Sequence changes in a nanobody against dephospho-CoA kinase

The target is bacterial dephospho-CoA kinase: MITIGITGIIGSGKTTACAALKARGIPVIDLDALAKETLTLAEVHEEIQREFGSGLVADGMIVVEKLKDIVFTDREKLRRLESITHPRVRDELWRQVDEFARAGERAVIIDGPLLFETGLYAKLDRTVVVTADMDMVRERLKARGMDPDDIEKRISNQIPLKEKEEAADYVLFNNGTREDLDRNIEALLERINEWEVRTRCTSTT

The starting nanobody, numbered sequentially along its chain: QVQLQESGGGLVQAGGSLRLSCAASGSDIKNGAVTWYRQAPGKQREWVATMFGARITRYASSVEGRFTLSRDNAKNTVYLQMNSLKPEDTAVYYCNLGDFFDEYWGQGTQVTVSS

Structure prediction before any mutation:
């Protein structure tokens, strides 16, 4: 089985692309969803409250807004929160990958926003970047109500999209209509098939 | 406990050279991406250069041809060789390491280029 990371910056259309691949029968593991599930664990609640103080759990759930306020502008506190959640996300990712492999799946998509920045890309067989023109990305985000300064700050703290495109195994363009995206998804599906066949031919298992 | 230590910053005249170092402990630099960013006073942080794994290096257009990334795996250290320095290169330079789901930042090293 081949593991394929899909990433893209906010506003690139990564979510739409992953939904289209899933509709074509490729399993998708959403790293953001795994992170949210981690926040439902009682042991995680205990560690978070030990680290950041009491009152962060109400009715068996993390009070998300309080936790966000604590880590919003404090990189050290955000790193400490991640040290609690990321090991569990990582273990669950590989457990699900192994489960799909045992079920006979030929490919699995790992959907994550920071595949390159976190180094996760190096643990996967292939990487796909969903890209669009930066002017289009900025307009999409502005239309969603994001402040232009916040958009530029998010972009400035990441590896530039063009540089991720250069490092990726495949670039999925999302600059046009839904029909354009569907065509580009069909082309990507053909490439995924080629990668999977090539991997089987070089594997000694 | 992952720690990144930047060093090699300082004051240099325009046209001069510096070599920045980013030494990692508790994490292996070959497992992911090592990135240099810089931030001048009153400006947004900007990307300078990235080493993707063993062989791929990418540079911002403002520094391409002047700056060179290299690494020493035995010392677990990435180097940024900065040549032909300009006053606009004046900034705090930050090392960033991605390692297996995690992203780490150094404290930064000041580079000041006098005209």
């Amino acid at each position: 089985m081949i593991t394929i990371g899909i990433t893209g910056i906010i506003g690139s259309g990564k979510t739409t692309a992953c939904a289209a691949l899933k509709a074509r029968g490729i399993p998708v593991i959403d790293l953001d969803a795994l992170a949210k599930e981690t926040l439902t664990l009682a042991e995680v609640h205990e560690e978070i409250q030990r680290e950041f103080g009491s009152g962060l759990v109400a009715d068996g759930m993390i009070v998300v807004e309080k936790l966000k306020d604590i880590v919003f502008t404090d990189r050290e506190k955000l790193r400490r929160l991640e040290s609690i959640t990321h090991p569990r996300v990582r273990d669950e990712l590989w457990r699900q990958v192994d489960e799909f492999a045992r079920a006979g799946e030929r490919a699995v998509i790992i959907d994550g926003p920071l595949l390159f920045e976190t180094g996760l890309y190096a643990k996967l067989d292939r990487t796909v970047v969903v890209t669009a023109d930066m002017d289009m990305v900025r307009e999409r985000l502005k239309a969603r109500g994001m402040d232009p300064d916040d958009i530029e700050k998010r972009i400035s703290n990441q590896i530039p999209l063009k540089e991720k495109e250069e490092a990726a195994d495949y670039v999925l363009f999302n600059n046009g209509t839904r029909e354009d995206l569907d065509r580009n998804i069909e082309a990507l599906l053909e490439r995924i098939n080629e990668w999977e066949v090539r991997t089987r031919c070089t594997s000694t298992t | 406990q992952v720690q990144l230590q930047e060093s090699g910053g300082g004051l240099v005249q325009a046209g001069g050279s510096l070599r920045l170092s980013c030494a990692a402990s508790g994490s292996d630099i070959k497992n992911g991406a090592v990135t240099w960013y810089r931030q001048a006073p009153g400006k947004q942080r900007e990307w300078v250069a990235t080493m993707f794994g063993a062989r791929i290096t990418r540079y911002a257009s403002s520094v391409e041809g002047r700056f060179t990334l290299s690494r020493d795996n035995a010392k677990n250290t990435v180097y940024l060789q900065m040549n032909s320095l300009k006053p606009e290169d004046t900034a705090v330079y930050y090392c960033n390491l991605g390692d297996f789901f995690d992203e780490y930042w150094g404290q930064g090293t000041q580079v000041t280029v006098s005209s």

All structures, and the effect of every swap, come from computational prediction and are not measurements.

What does Gly32→Phe/Asp102→Gly do in the nanobody's CDR1 and CDR3 loops?

Prediction: The mutant ranks far worse than the starting design. Gly32 originally grazes target Gly119 and Tyr121, and Asp102 hydrogen-bonds to target His86. The mutant has no reliable pose, so possible crowding by the ring cannot be separated from loss of that bond.

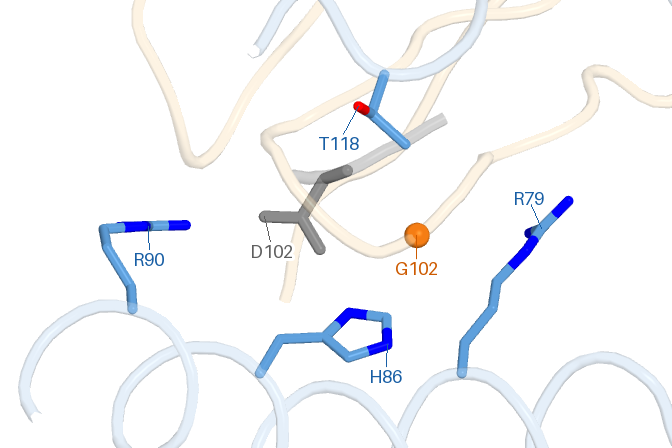
Asp102→Gly, with the old side chain gray, the new residue orange, and target Arg79, His86, Arg90 and Thr118 blue. Only one of the repeated predictions is pictured each time, with dashes for its possible hydrogen bonds; the discussion ignores those that don't recur across predictions.

How does Asn31→Tyr in CDR1 fare?

Prediction: Binding is expected to be much weaker. Asn31 only brushes target Gly119, Ala122 and Lys123. A bulky ring may not fit at this edge, though the modelled placement is too uncertain to tell.

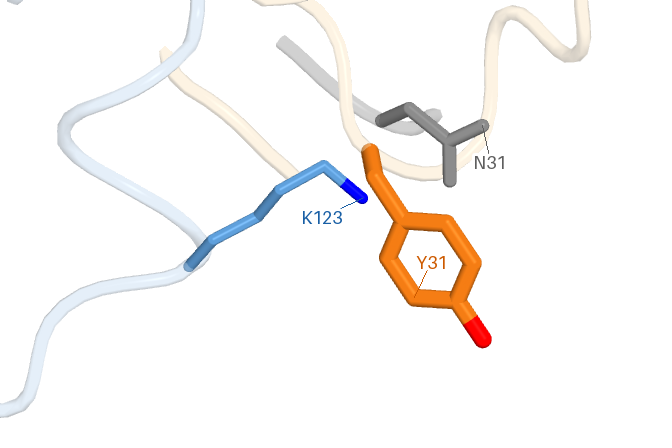
Asn31→Tyr beside target Lys123.

What about Thr35→Trp/Asp99→Thr, in CDR1 and CDR3?

Prediction: The pair is predicted to be very damaging. Thr35 lies at the fringe of target Ile159, while Asp99 shares a backbone hydrogen bond with target Thr118. No dependable complex emerges to show which swap is responsible.

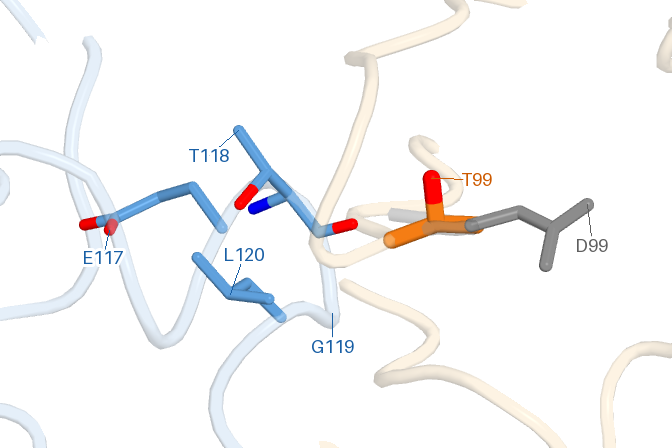
Asp99→Thr laid onto the earlier design's pose, with target Glu117, Thr118, Gly119 and Leu120.

What follows from Thr50→Tyr/Arg58→Asn in CDR2?

Prediction: This mutant ranks far worse. Thr50 just reaches target Ile159, and Arg58 lies against target Glu163 and Glu166, forming a salt bridge with Glu163. Neutral asparagine cannot keep that charge pairing, a plausible cost, but the new pose is unresolved.

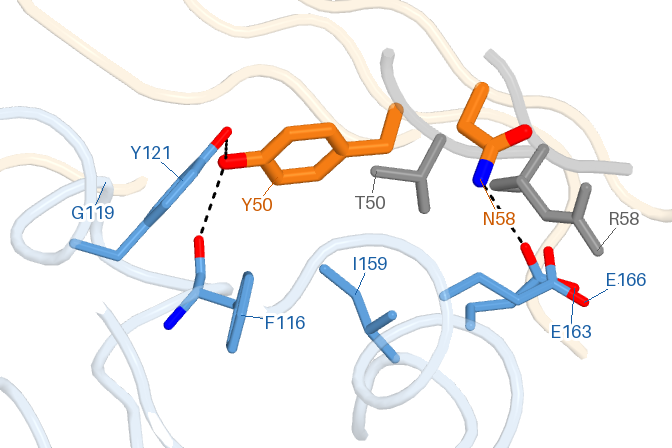
Thr50→Tyr/Arg58→Asn near target Ile159, Glu163 and Glu166.

And Thr50→Trp/Arg58→His at the same positions?

Prediction: Predicted binding is weaker than for the starting design. Again a large ring replaces the threonine beside target Ile159, and the arginine that pairs with target Glu163 is gone. Without a trustworthy pose, either could be the cause.

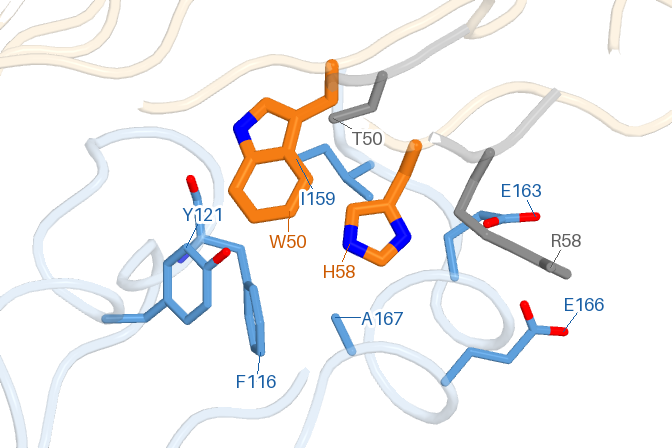
Thr50→Trp/Arg58→His with target Phe116, Ile159, Glu163 and Glu166.

What happens with Ala33→Thr/Asn96→Gly, in CDR1 and CDR3?

Prediction: The mutant ranks far better, and both swaps are carried forward. Ala33 only skims target Phe116, Gly119 and Tyr121, whereas Thr33 hydrogen-bonds to the backbone of target Phe116 and rests against it and Glu117. Asn96 makes faint contact with target Glu117; Gly96 has no stable partner. Elsewhere, framework Tyr37 gains a hydrogen bond to the backbone of target Gln158, and binder Phe100 trades target Arg90 and Trp94 for Gly119 and Ala122. Threonine's compact shape and hydroxyl seem suited to this accessible backbone, but neither swap is tested alone.

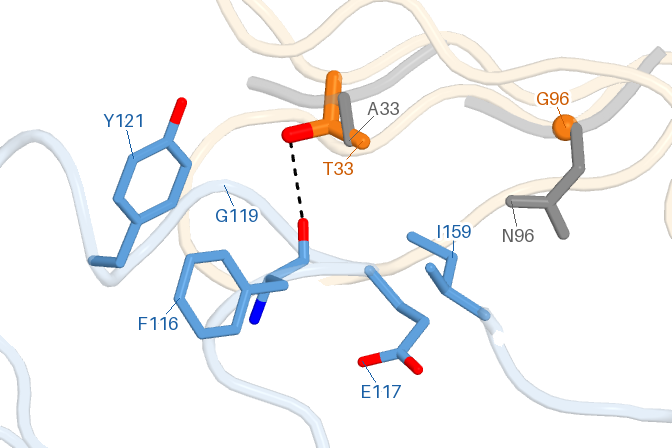
Ala33→Thr/Asn96→Gly with target Phe116, Glu117, Gly119 and Tyr121.

How does Gly98→Ala/Tyr104→Pro in CDR3 compare with the best design so far?

Prediction: It is predicted to impair binding severely. Gly98 sits lightly against target Glu117, Thr118 and Gly119, and Tyr104 grazes target Arg79. Both swaps restrict the backbone and might distort the loop, although the mutant cannot be placed reliably.

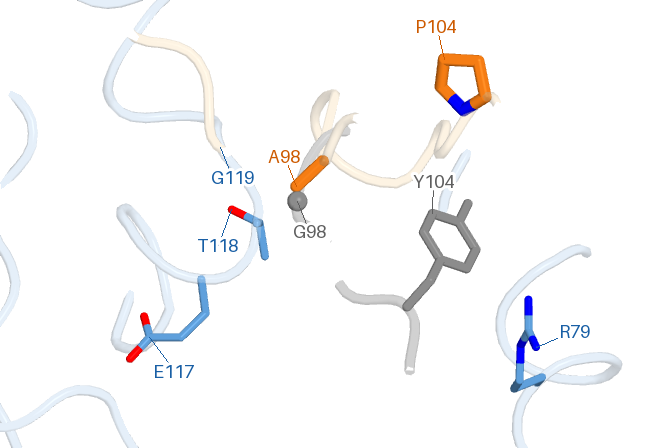
Gly98→Ala/Tyr104→Pro near target Arg79, Glu117, Thr118 and Gly119.

What is the effect of Arg58→Tyr/Phe100→Ala, in CDR2 and CDR3?

Prediction: The pair ranks worse. Tyr58 still meets target Glu163 and Glu166 but forms no salt bridge. Ala100 keeps the backbone bond to target Thr118 and contact with Lys123, while losing Gly119 and Ala122. The missing positive charge is a plausible cause, though it is not isolated.

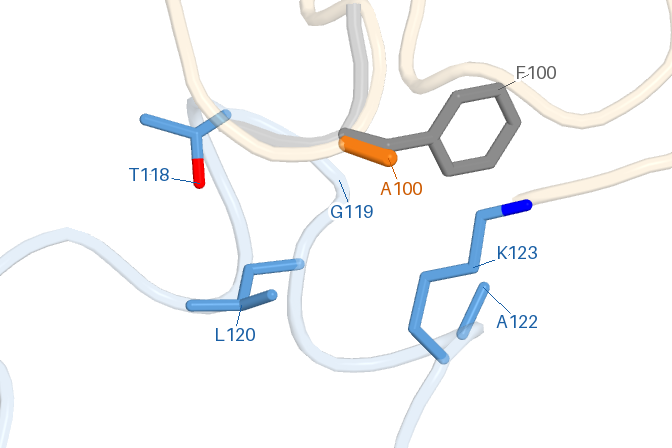
Phe100→Ala with target Thr118, Gly119, Ala122 and Lys123.

What about Thr50→Gly/Phe100→Ile in the same loops?

Prediction: Modelled binding is far weaker. Glycine removes the side chain that now leans on target Ile159, and isoleucine puts a branch beside the backbone that bonds to target Thr118. Either might unsettle the interface, and no convincing pose distinguishes them.

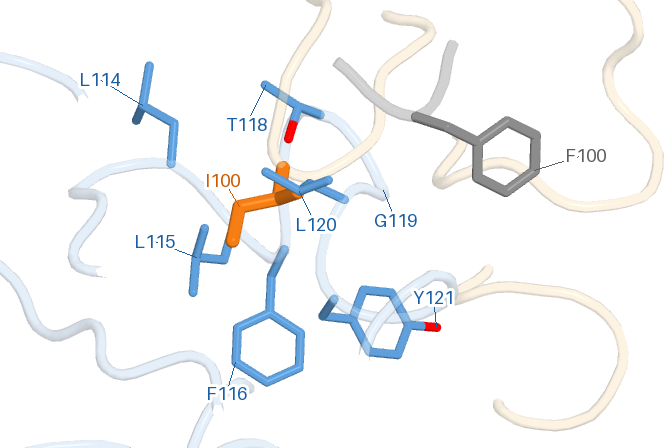
Phe100→Ile laid onto the earlier design's pose, near target Thr118, Gly119, Leu120 and Tyr121.

How does Gly53→Ile/Glu103→Ala, in CDR2 and CDR3, turn out?

Prediction: It ranks worse. Gly53 hardly meets target Tyr121, whereas Ile53 bonds to it through the backbone and lies against it and Ala122. However, Ala103 gives up most of Glu103's contact with target Glu117, binder Thr33 loses its packing, and binder Tyr37 loses its bond to target Gln158. These losses appear to outweigh the local gain.

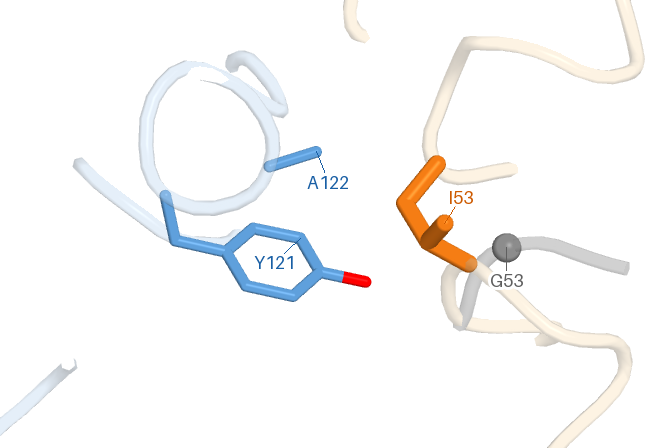
Gly53→Ile beside target Tyr121 and Ala122.

What does Phe52→Tyr/Phe100→Asn do in those loops?

Prediction: The combination is predicted to be highly damaging. Tyr52 retains phenylalanine's neighbours, target Phe116, Tyr121, Ile159 and Ala167. Asn100 keeps only target Lys123, losing the backbone bond to Thr118. Binder Phe101 gains such a bond and Asp102 gains a salt bridge to target Arg90, apparently without compensating.

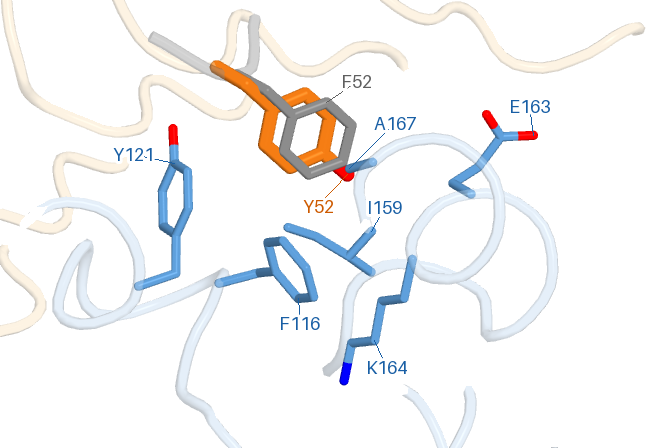
Phe52→Tyr among target Phe116, Tyr121, Ile159 and Ala167.

And Phe100→Gly by itself?

Prediction: This swap is predicted to improve binding and joins the best design so far. Gly100 gives up contact with target Gly119, Ala122 and Lys123 but preserves the backbone bond to Thr118, and binder Phe101 adds its own. Glycine's flexibility may help the loop settle against the target's backbone. The ring is evidently dispensable, so its removal alone is unlikely to explain the earlier paired swaps here.

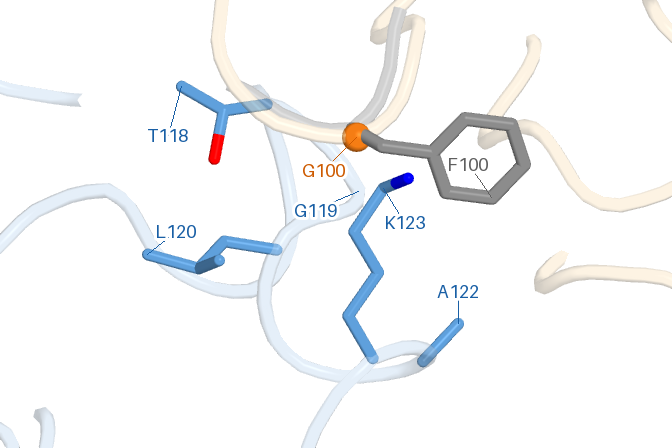
Phe100→Gly with target Thr118, Gly119, Ala122 and Lys123.

What happens with Glu103→Asp in CDR3?

Prediction: The mutant ranks far worse. Glu103 lies against target Glu117, but the shorter aspartate meets Thr118 instead, and framework Trp47 loses contact with target Ile159. Since the charge is unchanged, reach probably matters, which also fits the earlier alanine swap.

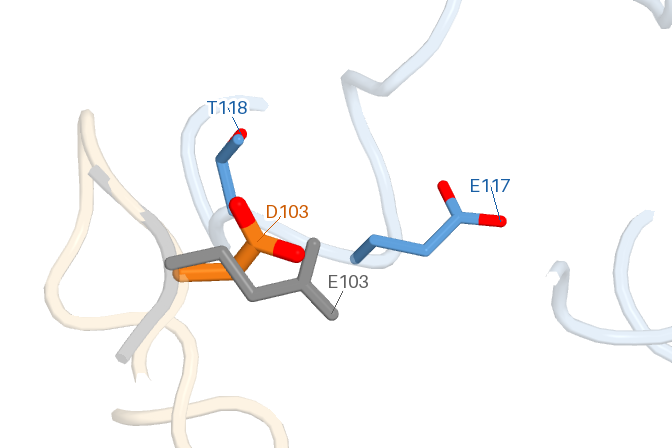
Glu103→Asp beside target Glu117 and Thr118.

How does Asp99→His fare in the same loop?

Prediction: Predicted binding is weaker. The backbone bond to target Thr118 survives, yet framework Tyr37 and Trp47 lose contact with target Asn157 and Ile159, respectively. The local contacts do not explain these distant changes.

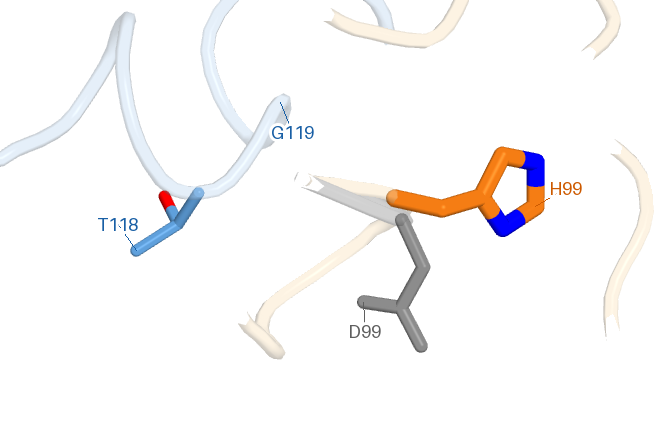
Asp99→His near target Thr118 and Gly119.

What does Phe52→Tyr do alone in CDR2?

Prediction: It is predicted to impair binding greatly. The ring stays among target Phe116, Tyr121, Ile159 and Ala167, but the residue's backbone bond to Tyr121 disappears. Binder Thr33 and Tyr37 also lose their bonds to target Phe116 and Asn157. This largely nonpolar patch seems to accommodate an added hydroxyl poorly.

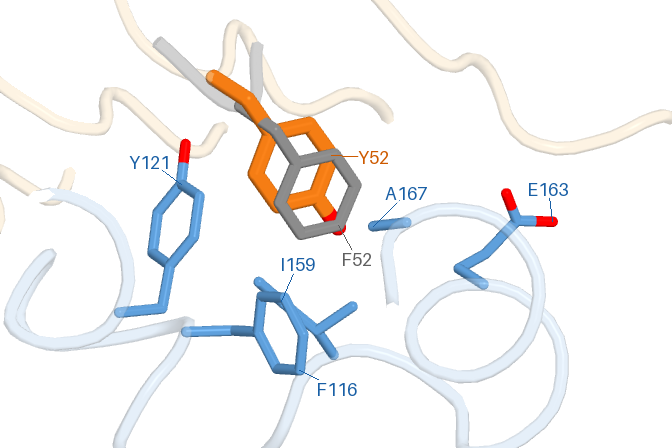
Phe52→Tyr with target Phe116, Tyr121, Ile159, Glu163 and Ala167.

What about Phe101→Ile in CDR3?

Prediction: This swap ranks worse. Phe101 spans target His86, Val89, Arg90 and Leu120 and shares a backbone bond with Thr118; isoleucine retains only Arg90. Hydrophobicity alone seems insufficient where a broad ring can bridge a helix and its neighbours.

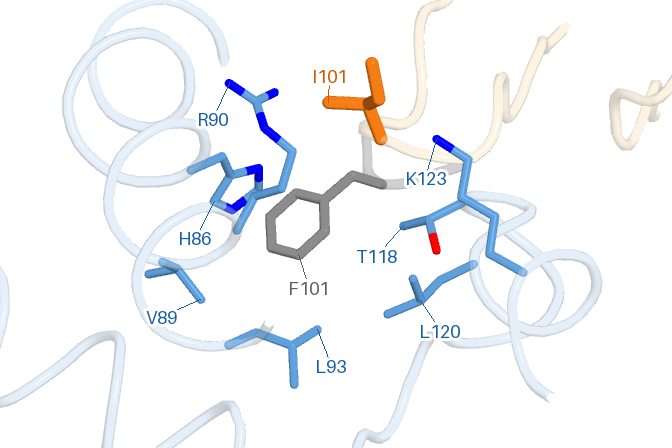
Phe101→Ile near target His86, Val89, Arg90 and Leu120.

What is the effect of Phe52→Ser in CDR2?

Prediction: Expected binding is much weaker. Serine touches and hydrogen-bonds to target Tyr121 but loses Phe116, Ile159 and Ala167, and binder Thr33 again loses its hold on target Phe116. Together with the tyrosine result, this suggests that the patch needs nonpolar bulk.

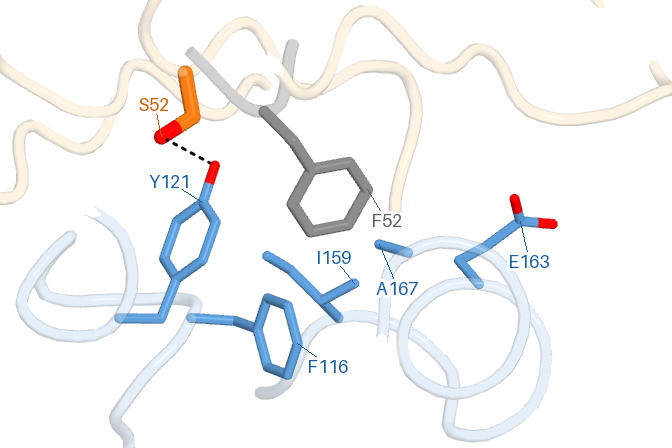
Phe52→Ser among target Phe116, Tyr121, Ile159 and Ala167.

How does Ala54→Asp/Asp102→Thr, in CDR2 and CDR3, compare?

Prediction: The mutant ranks better, and both swaps are kept. Position 54 has no lasting target contact before or after. Thr102 touches and hydrogen-bonds to target His86 just as aspartate does, while binder Tyr104 gains packing against target Arg79. A negative charge at 102 thus seems unnecessary, but the contacts do not show which swap helps.

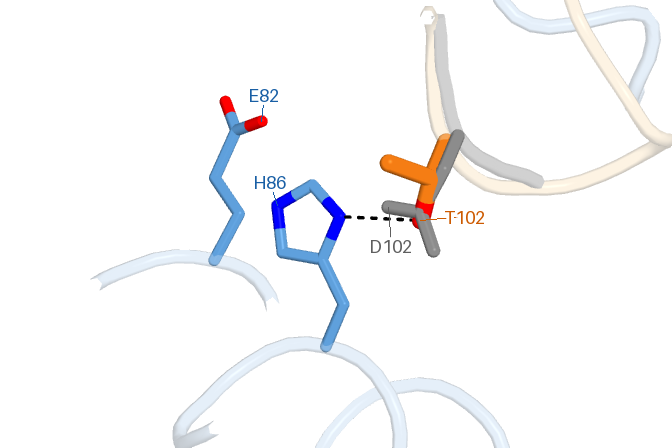
Asp102→Thr beside target Glu82 and His86.

The best design overall ranks far better than the start and carries Ala33→Thr/Ala54→Asp/Asn96→Gly/Phe100→Gly/Asp102→Thr: QVQLQESGGGLVQAGGSLRLSCAASGSDIKNGTVTWYRQAPGKQREWVATMFGDRITRYASSVEGRFTLSRDNAKNTVYLQMNSLKPEDTAVYYCGLGDGFTEYWGQGTQVTVSS

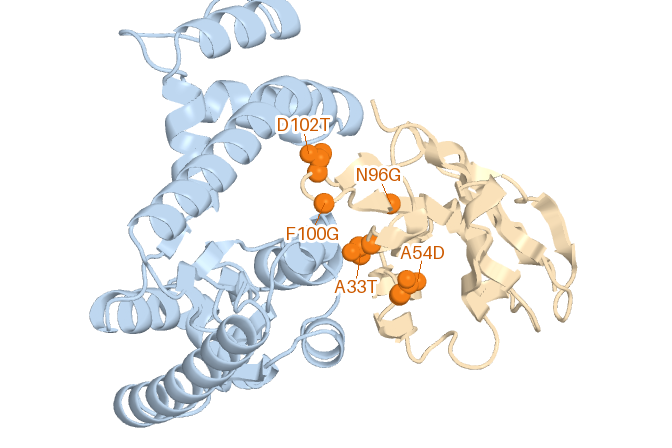
The final complex, with the target pale blue, the binder pale orange and side chains that differ from the start as orange spheres.

What does this target want from a binder?

The predictions favor phenylalanine at binder position 52, against target Phe116, Tyr121, Ile159 and Ala167, and at 101, against target His86, Val89, Arg90 and Leu120. They also favor hydrogen bonds to the target's backbone: from Thr33, introduced with Gly96, to target Phe116, and from the main chain of binder residues 99 to 101 to target Thr118, with glycine at 100.

Around this core, the favored binder has a hydrogen-bonding side chain at 102 for target His86, glutamate's reach at 103, and arginine at 58 for target Glu163. Framework Tyr37 and Trp47 cover the target stretch from Asn157 to Glu163.

The predictions argue against a hydroxyl-bearing side chain at binder position 52, isoleucine at 101, a shorter side chain at 103, histidine at 99 and tyrosine at 31. Large rings at 32, 35 and 50 also look unfavorable, though that evidence comes only from paired swaps.